Client: The target is a metallo-beta-lactamase domain-containing protein from unclassified Chloroflexota: MGFYGWADWPHFFPVAFNRLPAGDMVSVINNKEFEIHASQVNHLIPCIGLRLECKTSGKVLAYSCDTEPCAQVIRLAKKADVLIHEANGHIHGHSSALQAGDIANQAEAKTLYLIHYPTGENPTDNLVKDAGLRFSGEVHLAEDFLALEL

The starting nanobody is: QVQLVETGGGLVQAGGSLRLSCVASGGTNKIDTMGWFRQAPGKERDFVAGIDLDDGRLYYQDSVKGRFTISRDNAKNTVYLQMNSLKPEDTAVYYCKALVSVGGSKTDPENVWGRGTLVTVSS

Predicted complex (target, then binder):
């Protein structure tokens, strides 16, 4: 069984899988094109949030991984152009859409994409509304085949 | 098209009170939520309070809980923010925001903003 967000990120799993960084905002890749920072986040199993800074464009992407609301994601996403945040629900080890919106707003992110949300009878109708209550920027549902230009 | 107009801002001493109003017009039956954000000088807009117009749920930033109350008057298409026990750190331009369904879809809504009203809290 693959983890949904990790399966869509080529080359991150082989490098980061065996050497989880200890701590917060640890630089794990730094080259001419981009820099990636990683932080451990608050989940039932070890999970890593990421901050990718594209040096040529100046654009910033942050990724929460599965996590409870936590300050580490706020730091990862500080002034990011895009935050991709899980919205699996207000349960242990996860975040609701309302909480994801709050995190995005505290981080001063420009755009929030929600991932790992439950599907079923009318579950998505409230996700964007709930995140948008607490967040001033745009909120979108991430779907399969999402492409972001940085 | 939904339009929002804020009123009620002004200068007040610390510990005082103000009541902000946000009047919505145009297509108001498509509004899903309304709320207040504030922007202090040099900062981004920060959430203050919100109301879900479908089910009446109320939300507050932790720093304003117990001091601020959001309410609505559906007959006037108006949302209020009662601000009590004001502090100098509450000084900001306060913006009303509406989340509006486009084409009846709640998965691709539009943010609509008012022009803002300045609140200055002096010590």
């Amino acid at each position: 069984m693959g983890f949904y967000g990790w399966a869509d990120w080529p080359h991150f799993f082989p490098v980061a899988f065996n050497r989880l960084p200890a701590g917060d905002m640890v630089s794990v890749i730094n080259n001419k094109e981009f820099e990636i920072h990683a932080s451990q986040v608050n989940h039932l199993i070890p999970c890593i949030g990421l901050r990718l800074e594209c040096k040529t464009s100046g654009k910033v992407l942050a990724y929460s991984c599965d996590t409870e609301p936590c300050a580490q994601v706020i730091r990862l996403a500080k002034k990011a152009d895009v935050l991709i945040h899980e919205a699996n629900g207000h349960i242990h080890g996860h975040s609701s859409a309302l909480q994801a919106g709050d995190i995005a707003n505290q981080a001063e992110a420009k755009t929030l994409y929600l991932i790992h949300y439950p599907t079923g009878e009318n579950p998505t109708d409230n996700l964007v509304k709930d995140a948008g209550l607490r967040f001033s920027g745009e909120v979108h549902l991430a779907e399969d085949f999402l492409a972001l230009e940085l | 098209q939904v339009q929002l107009v804020e009123t009620g801002g002004g200068l007040v001493q610390a510990g005082g009170s103000l009541r902000l109003s946000c009047v919505a017009s145009g297509g108001t039956n498509k509004i899903d939520t309304m709320g207040w954000f504030r922007q202090a000088p040099g900062k981004e807009r920060d959430f203050v309070a919100g109301i879900d117009l479908d089910d009446g749920r109320l939300y507050y930033q932790d720093s304003v809980k117990g001091r601020f109350t959001i309410s609505r008057d559906n007959a006037k298409n108006t949302v209020y923010l009662q601000m009590n026990s004001l502090k100098p750190e509450d000084t900001a331009v306060y913006y009303c925001k509406a989340l509006v369904s486009v084409g009846g879809s709640k998965t691709d809504p539009e943010n609509v903003w008012g022009r803002g009203t300045l609140v200055t809290v002096s010590s």

How does it sit on the target?

Consultant: All structures and outcomes here are computational estimates, not measurements. Numbering runs sequentially along each chain, without an antibody scheme.

The binder's loops gather around target K129. D32 and T33 in CDR1 and L99 in CDR3 lie against it, while D52 and D54 in CDR2 form salt bridges with it. Binder R57 pairs with target D130, and binder K97 and N111 hydrogen-bond to the target backbone. The framework's F37, F47 and W113 together cover the target from L133 to S136.

Client: The starting design is our first reference. Does V to I at position 102 weaken or strengthen the association?

Consultant: It is predicted to do neither, so the reference stays. Neither valine nor isoleucine keeps a contact with the target from this CDR3 site, so the extra carbon probably has nothing to rest against.

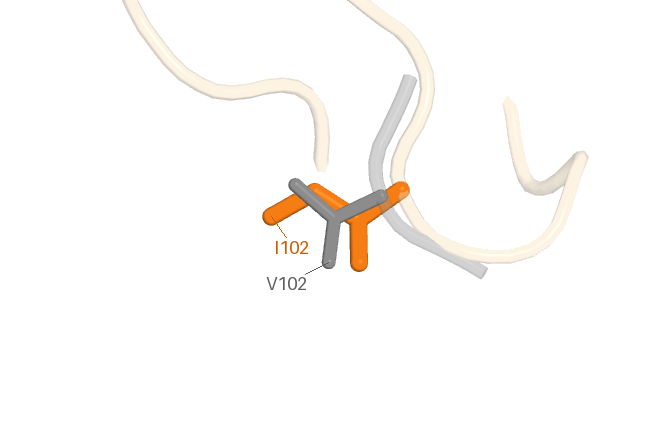
V to I at position 102, with the old side chain gray and the new one orange; target residues, blue in other close-ups, are too distant to be drawn. These views use one predicted model apiece and draw its polar contacts as dashes; the description keeps to bonds found in a majority of the models.

Client: How would you characterise the impact of D to E at position 52 on the bound state?

Consultant: The modelled bound state is greatly destabilised, and the edit is dropped. Binder D52 lies against target K129 and forms a salt bridge with it, close to the like charge of target D130. The glutamate variant cannot be placed reliably. Since the charge is preserved, I infer that the longer side chain fits this spot poorly.

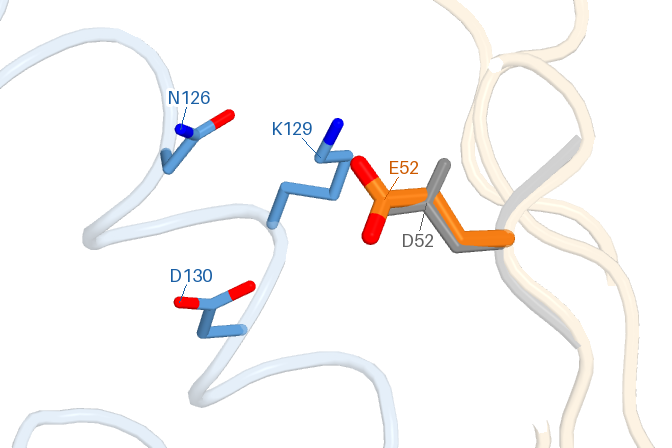
D to E at position 52, laid onto the earlier design's pose, with target N126, K129 and D130.

Client: True or false: Y to W at position 59, L to P at position 99 and T to S at position 107 would together boost affinity.

Consultant: False; predicted affinity falls sharply, and none is kept. In the reference, Y59 in CDR2 touches target L98 and L133, while L99 and T107 in CDR3 touch target K129 and L141 respectively. The variant has no dependable binding geometry. Proline could distort CDR3, but this round cannot separate the three edits.

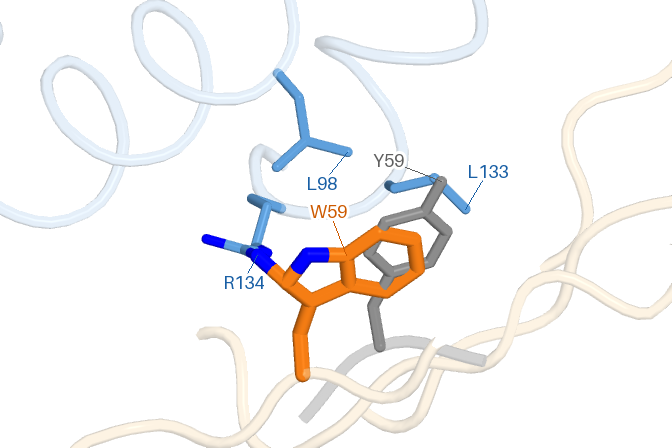
Y to W at position 59, with target L98, L133 and R134.

Client: Rate K to I at position 106 as positive, negative or null for affinity.

Consultant: Strongly negative, by prediction, so lysine stays. This CDR3 residue only grazes target D125 and V128, yet with isoleucine the binder's placement becomes uncertain. Those faint contacts do not explain so large a loss.

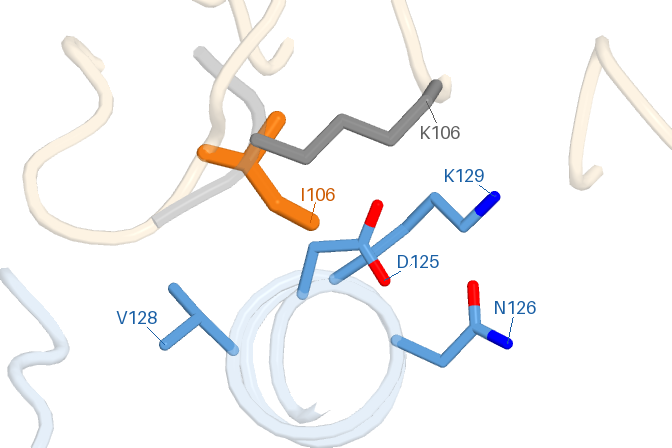
K to I at position 106, with target D125, N126, V128 and K129.

Client: With D to E at position 54 and R to Y at position 57, does the variant retain less affinity than the reference?

Consultant: Yes, it is expected to retain less, and the pair is set aside. Binder E54 keeps the salt bridge to target K129. Binder R57, however, pairs with target D130, whereas the uncharged tyrosine finds no lasting partner. That lost bridge is the likelier cause, though neither edit appears alone.

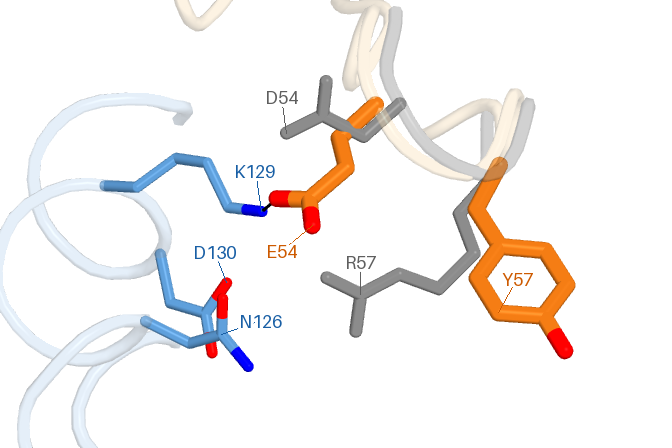
D to E at position 54 and R to Y at position 57, with target N126, K129 and D130.

Client: What's the verdict on Y to D at position 59?

Consultant: Favourable: predicted binding improves, and this becomes the reference. Tyrosine rests against target L98 and L133. Aspartate gives up the first contact, keeps the second and adds a salt bridge to target R134. The backbone of binder Y60 also gains a hydrogen bond to that arginine. A complementary charge seems worth more here than an aromatic ring.

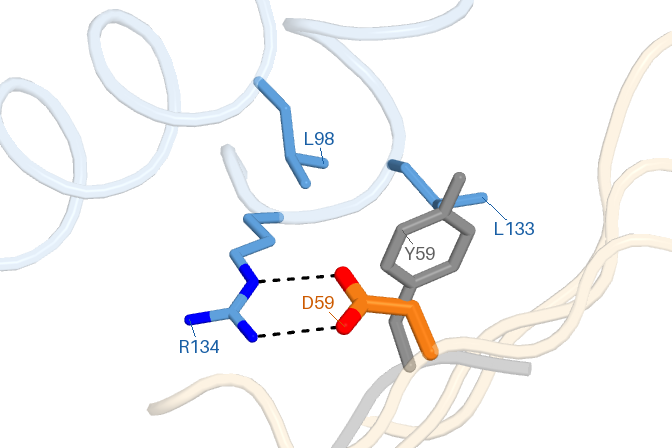
Y to D at position 59, with target L98, L133 and R134.

Client: Do D to R at position 32, D to E at position 54 and T to Q at position 107 together weaken or strengthen the association?

Consultant: They strengthen it in the model, and all three join the reference. Like the aspartate it replaces, binder R32 lies against target K129, but it also hydrogen-bonds to target N126 and the backbone of target D125. Binder E54 preserves its salt bridge, and position 107 trades contact with target L141 for a hydrogen bond to target D125.

The new bonds made by these longer polar side chains may outweigh the cost of putting arginine near a lysine, but no single edit can take the credit.

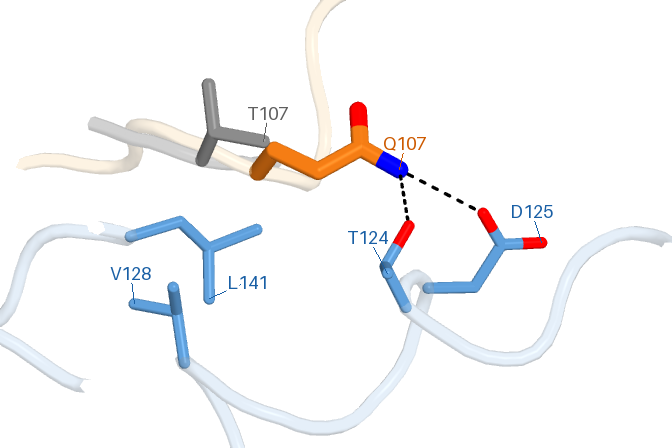
T to Q at position 107, with target T124, D125, V128 and L141.

Client: How do D to N at position 52 and D to G at position 108 affect the bound state?

Consultant: The computed bound state is much less stable, so both aspartates stay. Neutral N52 on the binder loses the salt bridge and only brushes target K129 and L133. Glycine removes the hydrogen bond from binder D108 to target H140, and binder R32 loses its bond to the backbone of target D125. Either edit, or both, could be responsible.

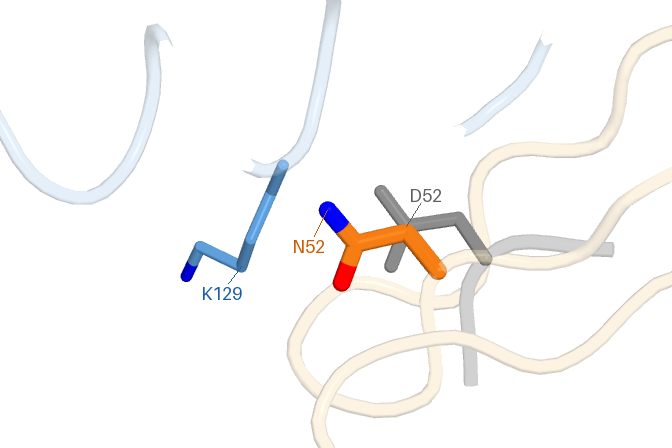
D to N at position 52, with target K129.

Client: True or false: T to S at position 33, D to N at position 52 and P to S at position 109 would boost affinity.

Consultant: False; predicted affinity drops a long way, and the reference stands. Binder N52 still touches target K129, but without a salt bridge. At position 33, serine only skims target K129 and L133, which threonine sits against. At position 109, serine similarly loosens proline's contact with target V128. Lost charge and thinner packing may both contribute.

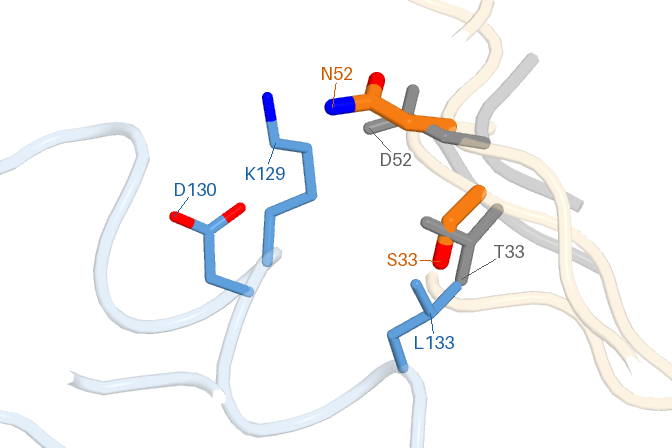
D to N at position 52 and T to S at position 33, with target K129, D130 and L133.

Client: Is I to Q at position 51 positive, negative or null for affinity?

Consultant: Null, most likely, going by the prediction, so isoleucine stays. Either residue at this CDR2 position makes only glancing contact with target L133, which may be why the change in polarity matters little.

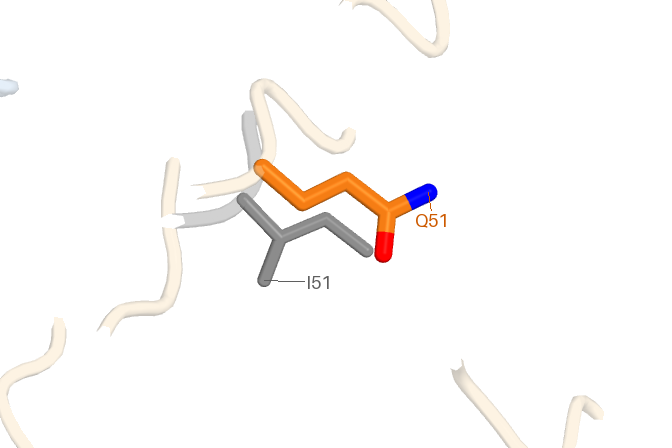
I to Q at position 51, with no target residue close enough to be drawn.

Client: Does K to L at position 97 leave less affinity than the reference has?

Consultant: Yes, far less is predicted, and the edit is discarded. Binder K97 in CDR3 hydrogen-bonds to the backbone of target G132 and F135. Leucine's side chain cannot donate such bonds, and the variant has no trustworthy placement. The lysine plausibly acts as an anchor where the target helix ends.

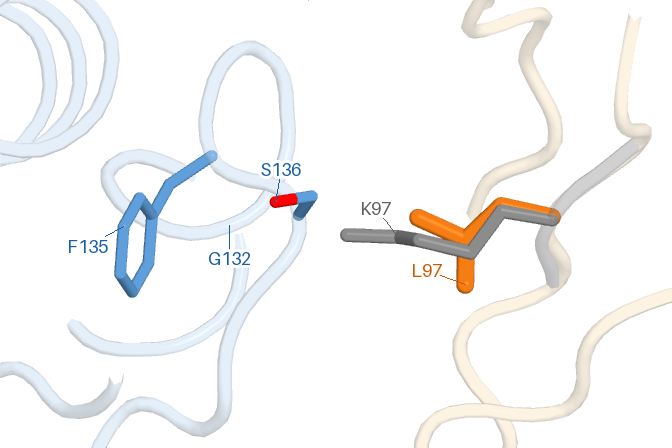
K to L at position 97, laid onto the earlier design's pose, with target G132, F135 and S136.

Client: What's the verdict on T to L at position 33 with L to Y at position 99?

Consultant: Unfavourable, with weaker predicted binding, so neither is carried forward. Binder L33 keeps threonine's contacts with target K129 and L133, and binder Y99 reaches target V128 as well as K129. However, binder R32 loses its hydrogen bond to the backbone of target D125. The added bulk may nudge neighbouring residues out of place.

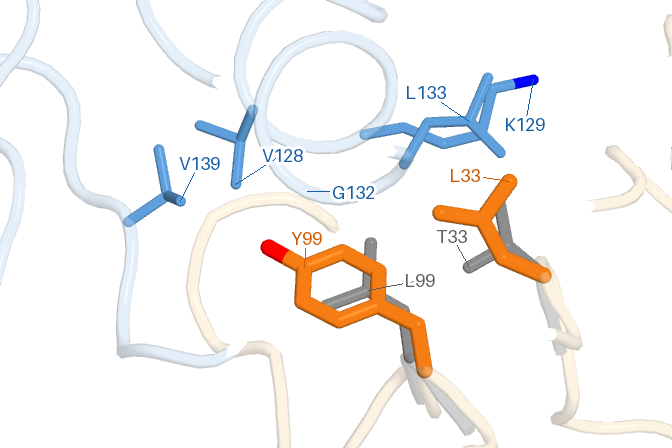
T to L at position 33 and L to Y at position 99, with target V128, K129, G132 and L133.

Client: Does E to K at position 54 weaken or strengthen the association?

Consultant: It weakens the modelled association, so glutamate stays. Binder E54 forms a salt bridge with target K129, while lysine holds no steady contact, as one might expect between like charges. Binder R32 is also no longer near that target charge, but any relief appears too small to compensate.

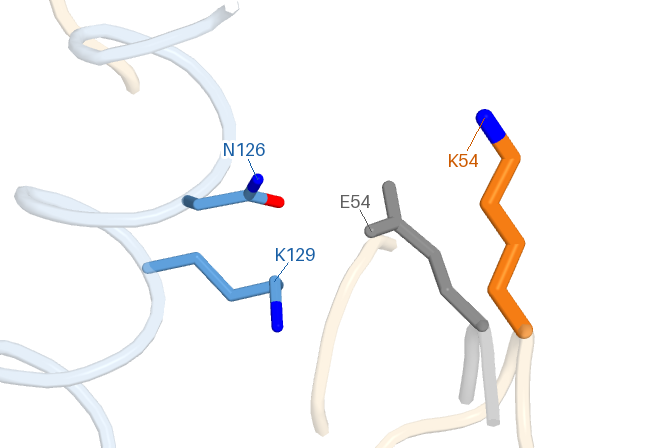
E to K at position 54, with target N126 and K129.

Client: How would you characterise the impact of D to S at position 52?

Consultant: The bound state is predicted to be heavily destabilised, and aspartate is retained. Serine offers target K129 a hydrogen bond in place of packing and a salt bridge. Binder D55 picks up a bridge to that lysine, and the charge of binder R32 is no longer close to it, yet neither change rescues the variant. Taken with the glutamate and asparagine rounds, this suggests that position 52 needs both negative charge and short reach.

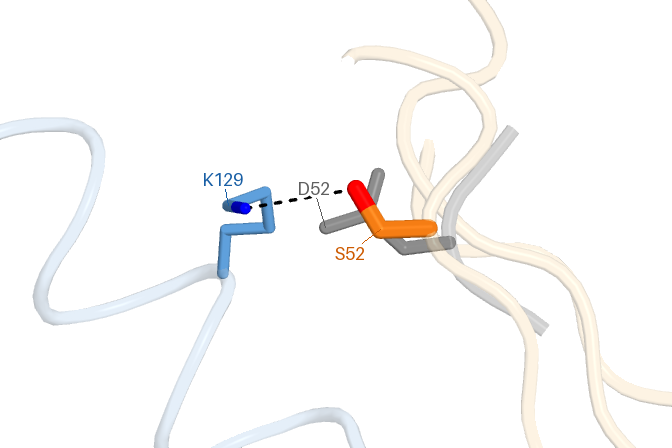
D to S at position 52, with target K129.

Client: True or false: L to Q at position 99 with P to L at position 109 would boost affinity.

Consultant: True, predicted affinity goes up, and both enter the reference. Binder Q99 keeps leucine's contact with target K129, adds one with target G132 and hydrogen-bonds to the backbone of target V128. Binder L109 spans target V128 and K129, where proline meets only the valine. Nearby, binder K106 settles against target D125, and binder Q107 against target V128. CDR3 seems to fit the helix more closely, though the credit belongs to the pair.

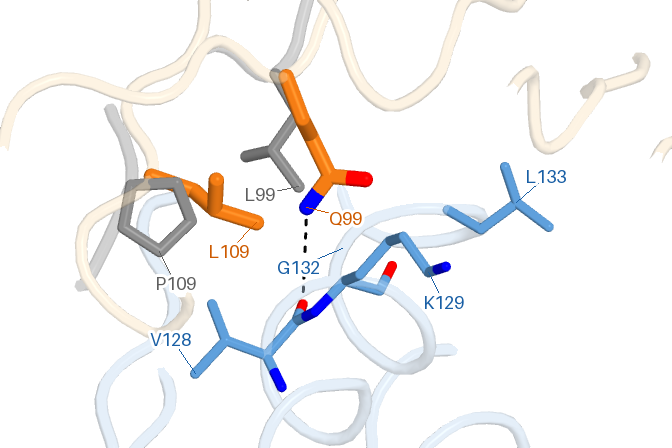
L to Q at position 99 and P to L at position 109, with target V128, K129, G132 and L133.

Client: Which design is best overall?

Consultant: The current reference: QVQLVETGGGLVQAGGSLRLSCVASGGTNKIRTMGWFRQAPGKERDFVAGIDLEDGRLDYQDSVKGRFTISRDNAKNTVYLQMNSLKPEDTAVYYCKAQVSVGGSKQDLENVWGRGTLVTVSS

It differs from the start by carrying R32, E54, D59, Q99, Q107 and L109. Its predicted binding is far better, and its interface is modelled with confidence.

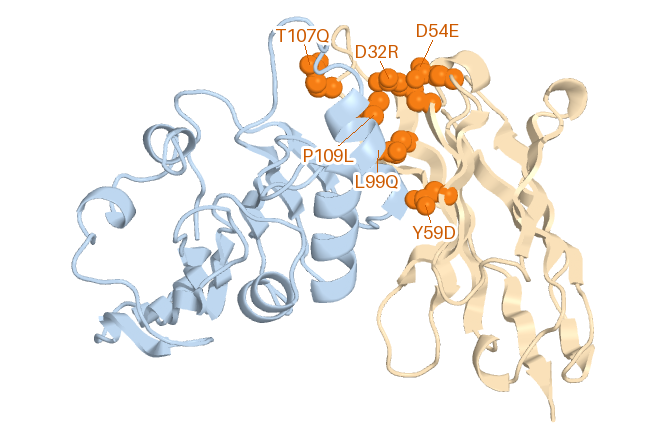
The whole final complex, with the target pale blue, the binder pale orange and the side chains that differ from the start as orange spheres.

Client: What does this target want from a binder?

Consultant: The predictions favour matching the charges along its helix. That means aspartate at binder position 52 and either acidic residue at 54 for target K129, arginine at 57 for target D130, and aspartate at 59 for target R134.

They also favour side chains that hydrogen-bond to the target backbone, most clearly binder K97. Binder R32 and Q99 fit that pattern, while binder Q107 and L109 supply packing around target V128, although these four are supported only by combined edits. The framework aromatics F37, F47 and W113 cover the adjoining surface, but no round tests them.

The predictions argue against lengthening or neutralising binder D52, reversing the charge at 54, or swapping binder K97 or K106 for a hydrophobic residue. More tentatively, they favour keeping threonine at 33 and avoiding proline or a bulky aromatic at 99.